User: What is the target?

Model: It is a DUF211 domain-containing protein from unclassified Candidatus Bathyarchaeota, possibly just one domain of it. The binder is a nanobody.

User: Here is the target sequence: MGKQRPQLSKVVLDVLKPHRPSVVELGKALSQLPGVLSINITLGEVDVDTESVKITIEGNGLNYEEIEKTIKRFGAAIHSIDEVIYS

And the starting nanobody: QVQLQESGGGLVQAGGSLRLSCAASGSTSSITVMGWYRQAPGKEREFVAAIILNGGASYADSVKGRFTISRDNAKNTVYLQMNSLKPEDTAVYYCAVKNFRGSGPSYWGQGTQVTVSS

The two are predicted to dock like this:
Amino acid sequence: MGKQRPQLSKVVLDVLKPHRPSVVELGKALSQLPGVLSINITLGEVDVDTESVKITIEGNGLNYEEIEKTIKRFGAAIHSIDEVIYS
Amino acid sequence: QVQLQESGGGLVQAGGSLRLSCAASGSTSSITVMGWYRQAPGKEREFVAAIILNGGASYADSVKGRFTISRDNAKNTVYLQMNSLKPEDTAVYYCAVKNFRGSGPSYWGQGTQVTVSS
């Protein structure tokens, strides 16, 4: 019985987004990506022009490129990757 | 340090259009948001529009559908296309920028006057 290679199972992102589309719409879009089991989006600072969010994505075999593409499609900028887990 | 140079203000008839420009120079690599604010006589400065680097735009309700913000990343320049101008749009328009962290703009331009006659 051989061991499988670890795959991306968790990522935590610090993100700046426009007010629309909402965190609900962003969460729905992210939840539809392959391998995603859970999405948590926590609203941080809300300014007149933008809002910051912490996005936690957990799953099996997550595709970071697709996650990044989806976030950018919503007009957001990813400031940092604060946590990654391969398992 | 960031320097902001605004242009495009002036006097325009109601219903007309103007295009404002703001070029950023200096230490621009940390700029994440560029935008426009305005201040009419006797009023507080208010948000007009902003755009995130490689991202989406936000607009105040009072200008939505009439104003369009855009950005030329190669020139570090933001534009505000103002259509269907109203006398209520009369104000000094300020370019503003901020980096990713912090609330509100970090740097401001000197302002450009927009006057809309009825």
């Amino acid at each position: 019985m051989g061991k499988q290679r670890p795959q991306l199972s968790k990522v935590v992102l610090d993100v700046l987004k426009p007010h629309r589309p909402s965190v609900v719409e962003l969460g729905k879009a992210l939840s539809q990506l392959p391998g995603v089991l859970s999405i948590n989006i926590t609203l941080g600072e809300v300014d007149v022009d933008t809002e910051s969010v912490k996005i936690t994505i957990e799953g099996n075999g997550l595709n970071y490129e697709e996650i990044e593409k989806t976030i950018k499609r919503f007009g957001a900028a990813i400031h940092s990757i604060d946590e990654v887990i391969y398992s | 340090q960031v320097q902001l140079q605004e242009s495009g203000g002036g006097l325009v008839q109601a219903g007309g259009s103007l295009r404002l420009s703001c070029a950023a120079s200096g230490s621009t690599s940390s700029i994440t948001v560029m935008g426009w604010y305005r201040q009419a006589p006797g009023k507080e400065r208010e948000f007009v529009a902003a755009i995130i680097l490689n991202g989406g735009a936000s607009y105040a309700d009072s200008v939505k559908g009439r104003f369009t913000i855009s950005r030329d990343n190669a020139k570090n320049t933001v534009y505000l296309q103002m259509n269907s101008l109203k006398p209520e749009d009369t104000a000094v328009y300020y370019c503003a920028v901020k980096n990713f962290r912090g609330s509100g703009p970090s740097y401001w331009g000197q302002g450009t006057q927009v006057t809309v006659s009825s």

Where do they meet?

Model: The site spans target strand residues D14 to K17, E45, S52, A77 and H79, and loop residues P18, D47 to T50, G75 and A76. The nanobody approaches mainly with CDR2 and CDR3, and its numbering is sequential. All structures and binding effects here are predictions from modelled interfaces, not measurements.

User: Taking the starting design as the incumbent, is tighter or looser binding predicted after G55E?

Model: Neither, really. In CDR2, G55 only grazes target G75, and the glutamate finds no lasting partner, so little seems gained or lost. The incumbent stays.

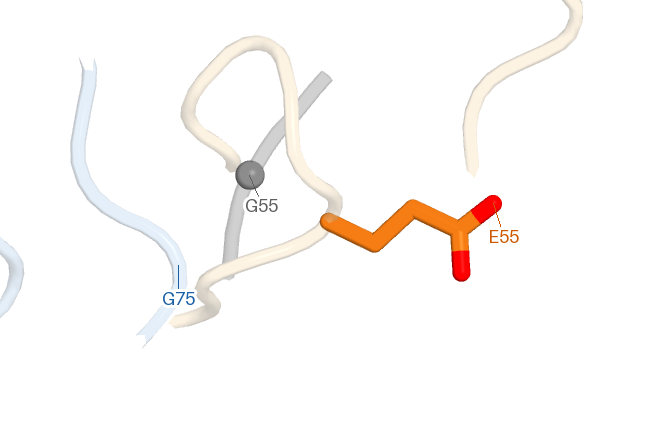
G55E beside target G75, with the old side chain gray, the new one orange and target residues blue. In every panel, a dashed line is a polar contact in that particular model; the description keeps to bonds found in a majority of the models.

User: Is the G55D/G102M variant predicted to bind more strongly?

Model: No, it appears comparable and is not kept. D55 brushes target G75 as glycine does. In CDR3, G102 skims target E45 and D47, while methionine skims only D47. Binder N54 gains packing and a hydrogen bond to the backbone of target A76, without evident benefit.

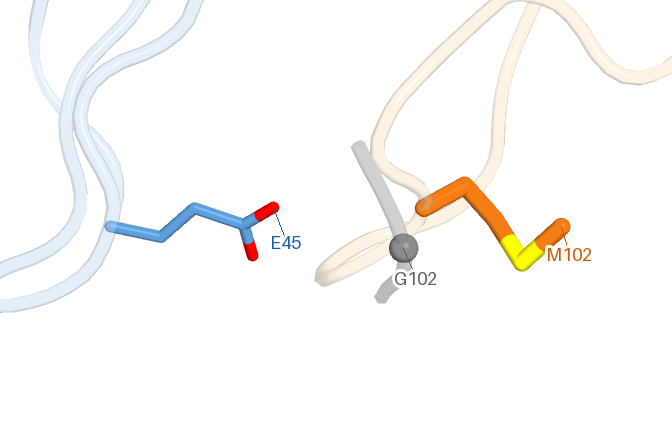
G102M with target E45.

User: Can R101T out-bind the incumbent?

Model: No, the prediction is a tie, so arginine stays. In this design, the CDR3 residue makes only glancing contact with target H79. Threonine has no steady contact, but there seems little to lose.

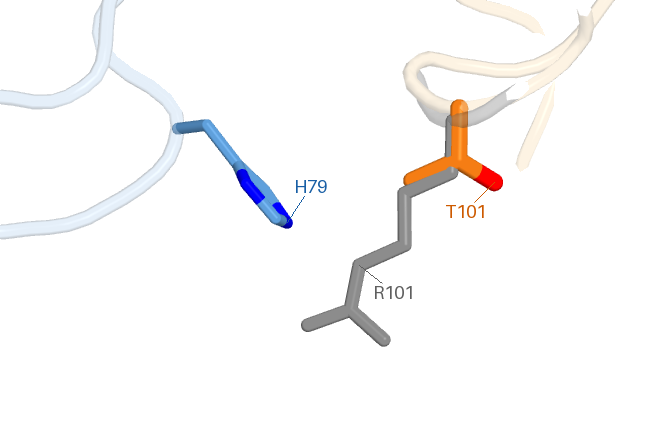
R101T with target H79.

User: Would S58R hurt how this binder sticks?

Model: Yes, it's predicted to hurt. S58 in CDR2 rests against target D49 and hydrogen-bonds to its backbone. With arginine, no reliable pose emerges. A positive charge near aspartate sounds attractive, but this spot probably needs a short side chain. Serine stays.

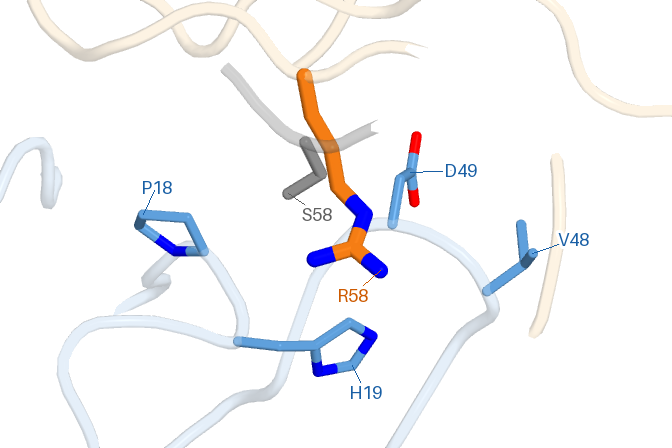
S58R with target P18, H19, V48 and D49.

User: Tighter or looser after G56N?

Model: Looser, by prediction, so it is dropped. G56 in CDR2 forms a backbone-to-backbone hydrogen bond with target G75, and the asparagine variant has no dependable pose. Such a close approach may rely on glycine's flexibility and lack of a side chain.

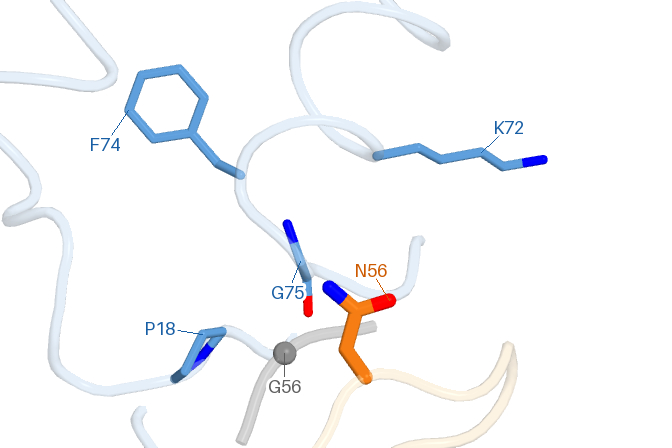
G56N with target P18, K72, F74 and G75.

User: Is G104N expected to bind more strongly?

Model: No, it looks comparable. Neither residue at this CDR3 position holds a steady contact. Neighboring binder S103 picks up a hydrogen bond to target E45, but the incumbent is not displaced.

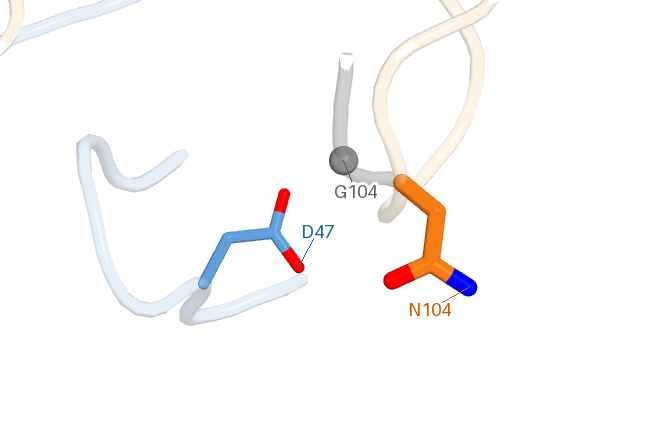
G104N with target D47.

User: Can T32S/A57P out-bind the incumbent?

Model: Yes, it is predicted to, and both swaps carry forward. Position 32 in CDR1 lightly touches target L16 before and after, as position 57 in CDR2 does target P18. The contacts don't explain the gain. Proline may stiffen CDR2, but neither swap can be credited alone.

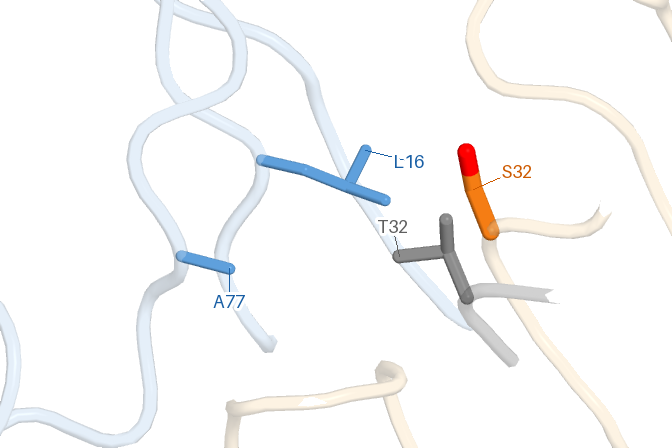
T32S with target L16 and A77.

User: Would S58R/F100I hurt binding?

Model: Yes, it's predicted to hurt badly, and no credible pose remains. Besides replacing the serine bonded to target D49, it removes the CDR3 ring lying against target D14, V15, L16 and H79. Isoleucine may cover that surface poorly, but S58R is already harmful alone, so the share due to F100I is unknown. Neither is kept.

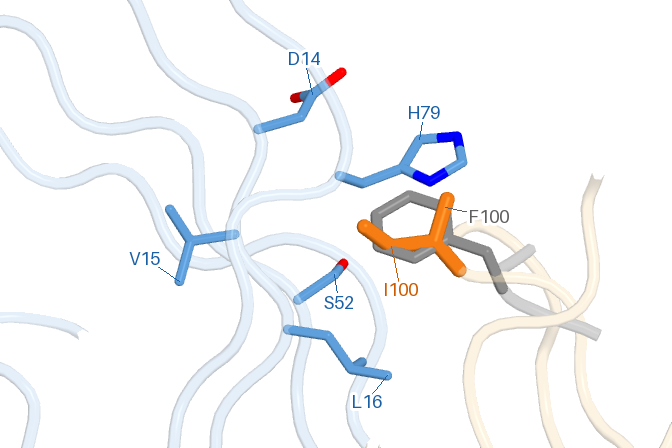
F100I with target D14, V15, L16, S52 and H79.

User: Tighter or looser after L53V?

Model: Much tighter, in the prediction, and V53 joins the incumbent. Leucine and valine both only graze target A77, so direct contact doesn't account for it. The shorter, branched side chain might help shape CDR2, next to binder I52.

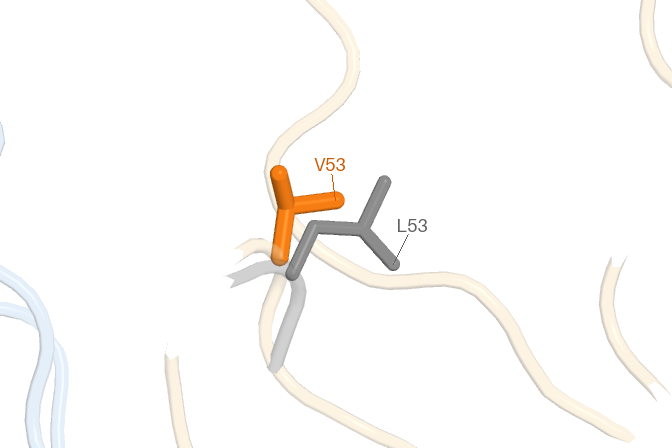
L53V, with no target residue near enough to draw.

User: Is G56D/R101L predicted to bind more strongly?

Model: No, it appears far weaker, has no trustworthy pose and is discarded. It replaces the glycine bonded to target G75, as the unfavorable G56N does. Also, binder R101 now forms a salt bridge with target D14, which leucine cannot make. Either loss could contribute, and the earlier R101T tie comes from a design without that bridge.

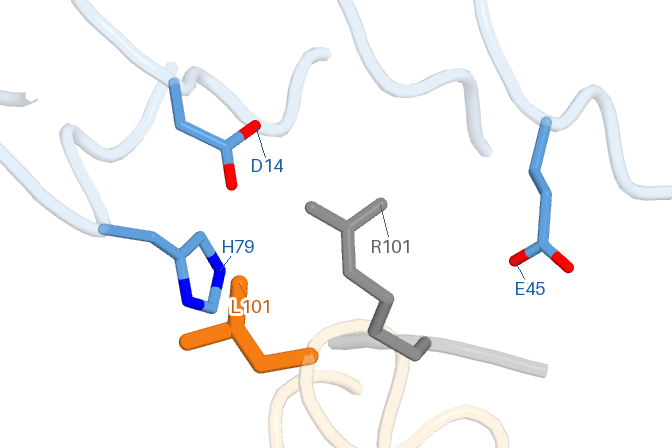
R101L with target D14, E45 and H79.

User: Can K98R/G104D out-bind the incumbent?

Model: No, it is predicted to fall short, so the incumbent holds. In CDR3, arginine keeps lysine's salt bridges with target D47 and D49 and its hydrogen bond to target T50. However, the backbone bond that binder G104 now makes to target D47 disappears, as does the one from binder G102 to target E45. Aspartate may be unwelcome beside these acids, though this step does not separate the swaps.

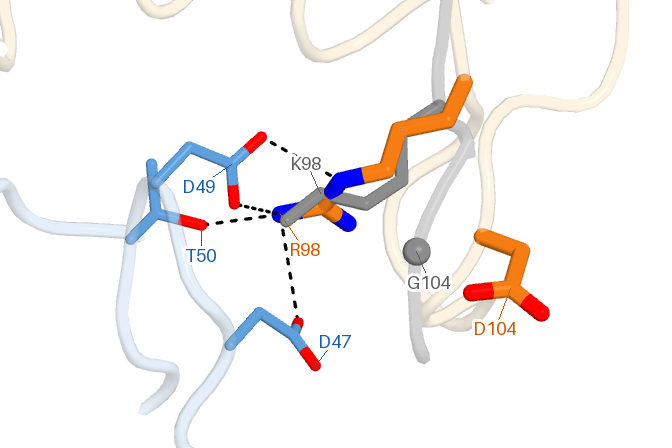
K98R/G104D with target D47, D49 and T50.

User: Would N54G hurt binding?

Model: No, likely no real effect is the prediction. Asparagine and glycine alike sit at the fringe of target A76 and A77, suggesting that this CDR2 side chain contributes little. N54 stays.

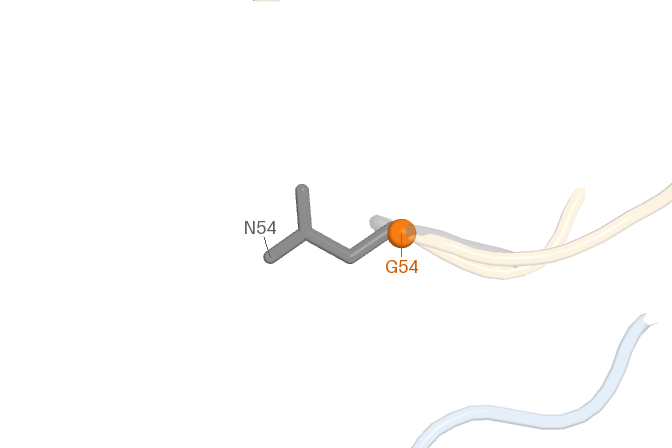
N54G, with no target residue near enough to draw.

User: Tighter or looser after I52V?

Model: Far looser, as modelled. Binder I52 in CDR2 nestles against target L16, K17, P18 and T50. Valine, a methylene smaller, keeps L16 and P18 but loses K17 and T50, so filling this space seems important. Binder framework residue K64 also no longer sits near the like-charged target R20, but that is no rescue. Isoleucine stays.

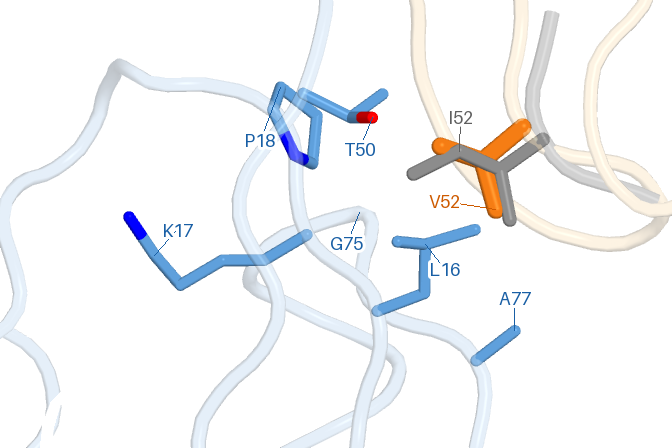
I52V with target L16, K17, P18, T50, G75 and A77.

User: Is G55N predicted to bind more strongly?

Model: No, it appears much weaker, with no convincing pose, and is dropped. G55 only brushes target G75 and A76, which doesn't explain the loss. Glutamate and aspartate are tolerated here in the starting design, so the altered CDR2 may be less forgiving, or asparagine itself may fit badly.

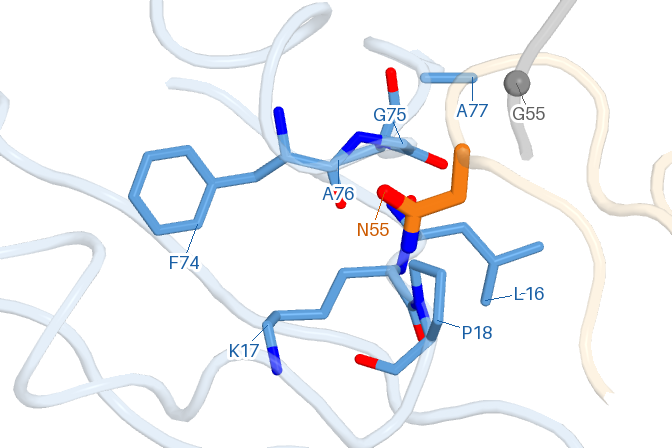
G55N laid onto the earlier design's pose, with target L16, P18, G75, A76 and A77.

User: Can I52L/S58R out-bind the incumbent?

Model: No, it is expected to fall far short, and its placement is uncertain. Leucine matches isoleucine's size but branches differently, so it may fit less well against target L16, K17, P18 and T50. Yet arginine again replaces the serine bonded to target D49, which prevents a verdict on leucine alone. The incumbent stands.

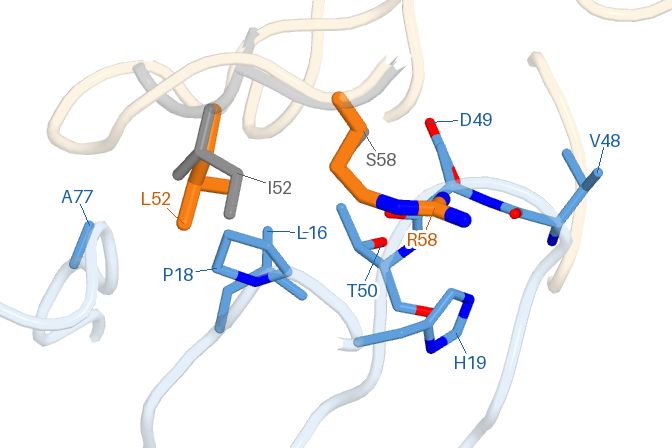
I52L/S58R laid onto the earlier design's pose, with target L16, P18, V48, D49 and T50.

User: Would S32T/I52A hurt binding?

Model: Yes, it's predicted to hurt greatly, leaving no reliable pose. S32T restores the original threonine where serine skims target L16 and H79. I52A removes most of the side chain that fills the space by target L16 and P18. Given the valine result, alanine is the likelier cause, though not an isolated one. Neither carries forward.

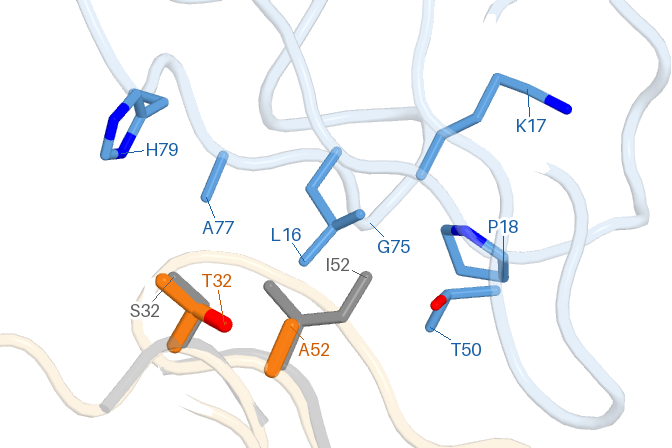
S32T/I52A laid onto the earlier design's pose, with target L16, K17, P18, T50 and H79.

User: Tighter or looser after A50S?

Model: Much tighter, by prediction, and the swap is kept. Binder A50 in CDR2 already lies against target D49. Serine preserves that packing and adds a hydrogen bond to it, plausibly satisfying the aspartate with very little extra bulk.

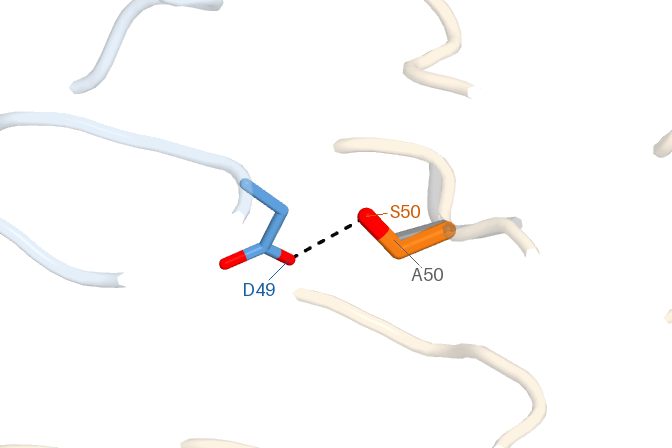
A50S with target D49.

User: Which design comes out best overall?

Model: The one carrying T32S/A50S/L53V/A57P. It is predicted to bind far better than the start, with a confidently modelled interface.

Its sequence is: QVQLQESGGGLVQAGGSLRLSCAASGSTSSISVMGWYRQAPGKEREFVASIIVNGGPSYADSVKGRFTISRDNAKNTVYLQMNSLKPEDTAVYYCAVKNFRGSGPSYWGQGTQVTVSS

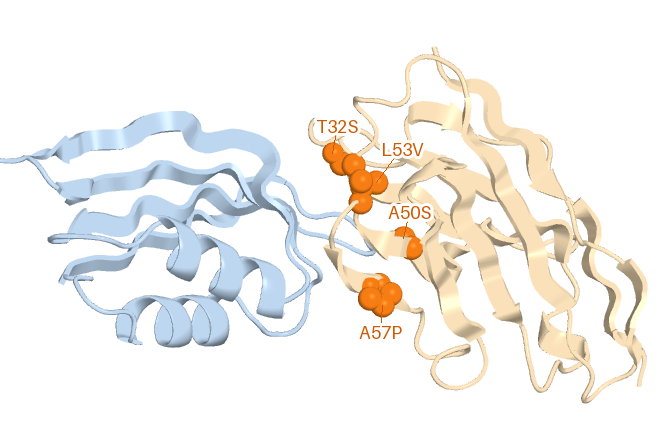
The whole final complex, with the target pale blue, the binder pale orange and side chains that differ from the start as orange spheres.

User: So what does this target want from a binder?

Model: The predictions favor small hydroxyl side chains around target D49, supplied by binder S50 and S58. Binder framework residue F47 packs against target V48 and D49, while binder K98 supplies positive charge to target D47 and D49.

Against target L16, K17, P18 and T50, they favor isoleucine at binder position 52, and beside target G75, glycine at binder position 56. In CDR3, F100 covers target D14, L16, S52 and H79, R101 pairs with target D14, and the backbones of G102 and G104 bond to target E45 and D47. The modelled structure suggests keeping these, though the steps do not establish each one's worth. At the binder's edges, the predictions favor V53 and the S32/P57 pair, for reasons the contacts leave open.

They argue against arginine at binder position 58, a smaller residue at 52, replacing G56, asparagine at 55 in the improved CDR2, and the K98R/G104D combination.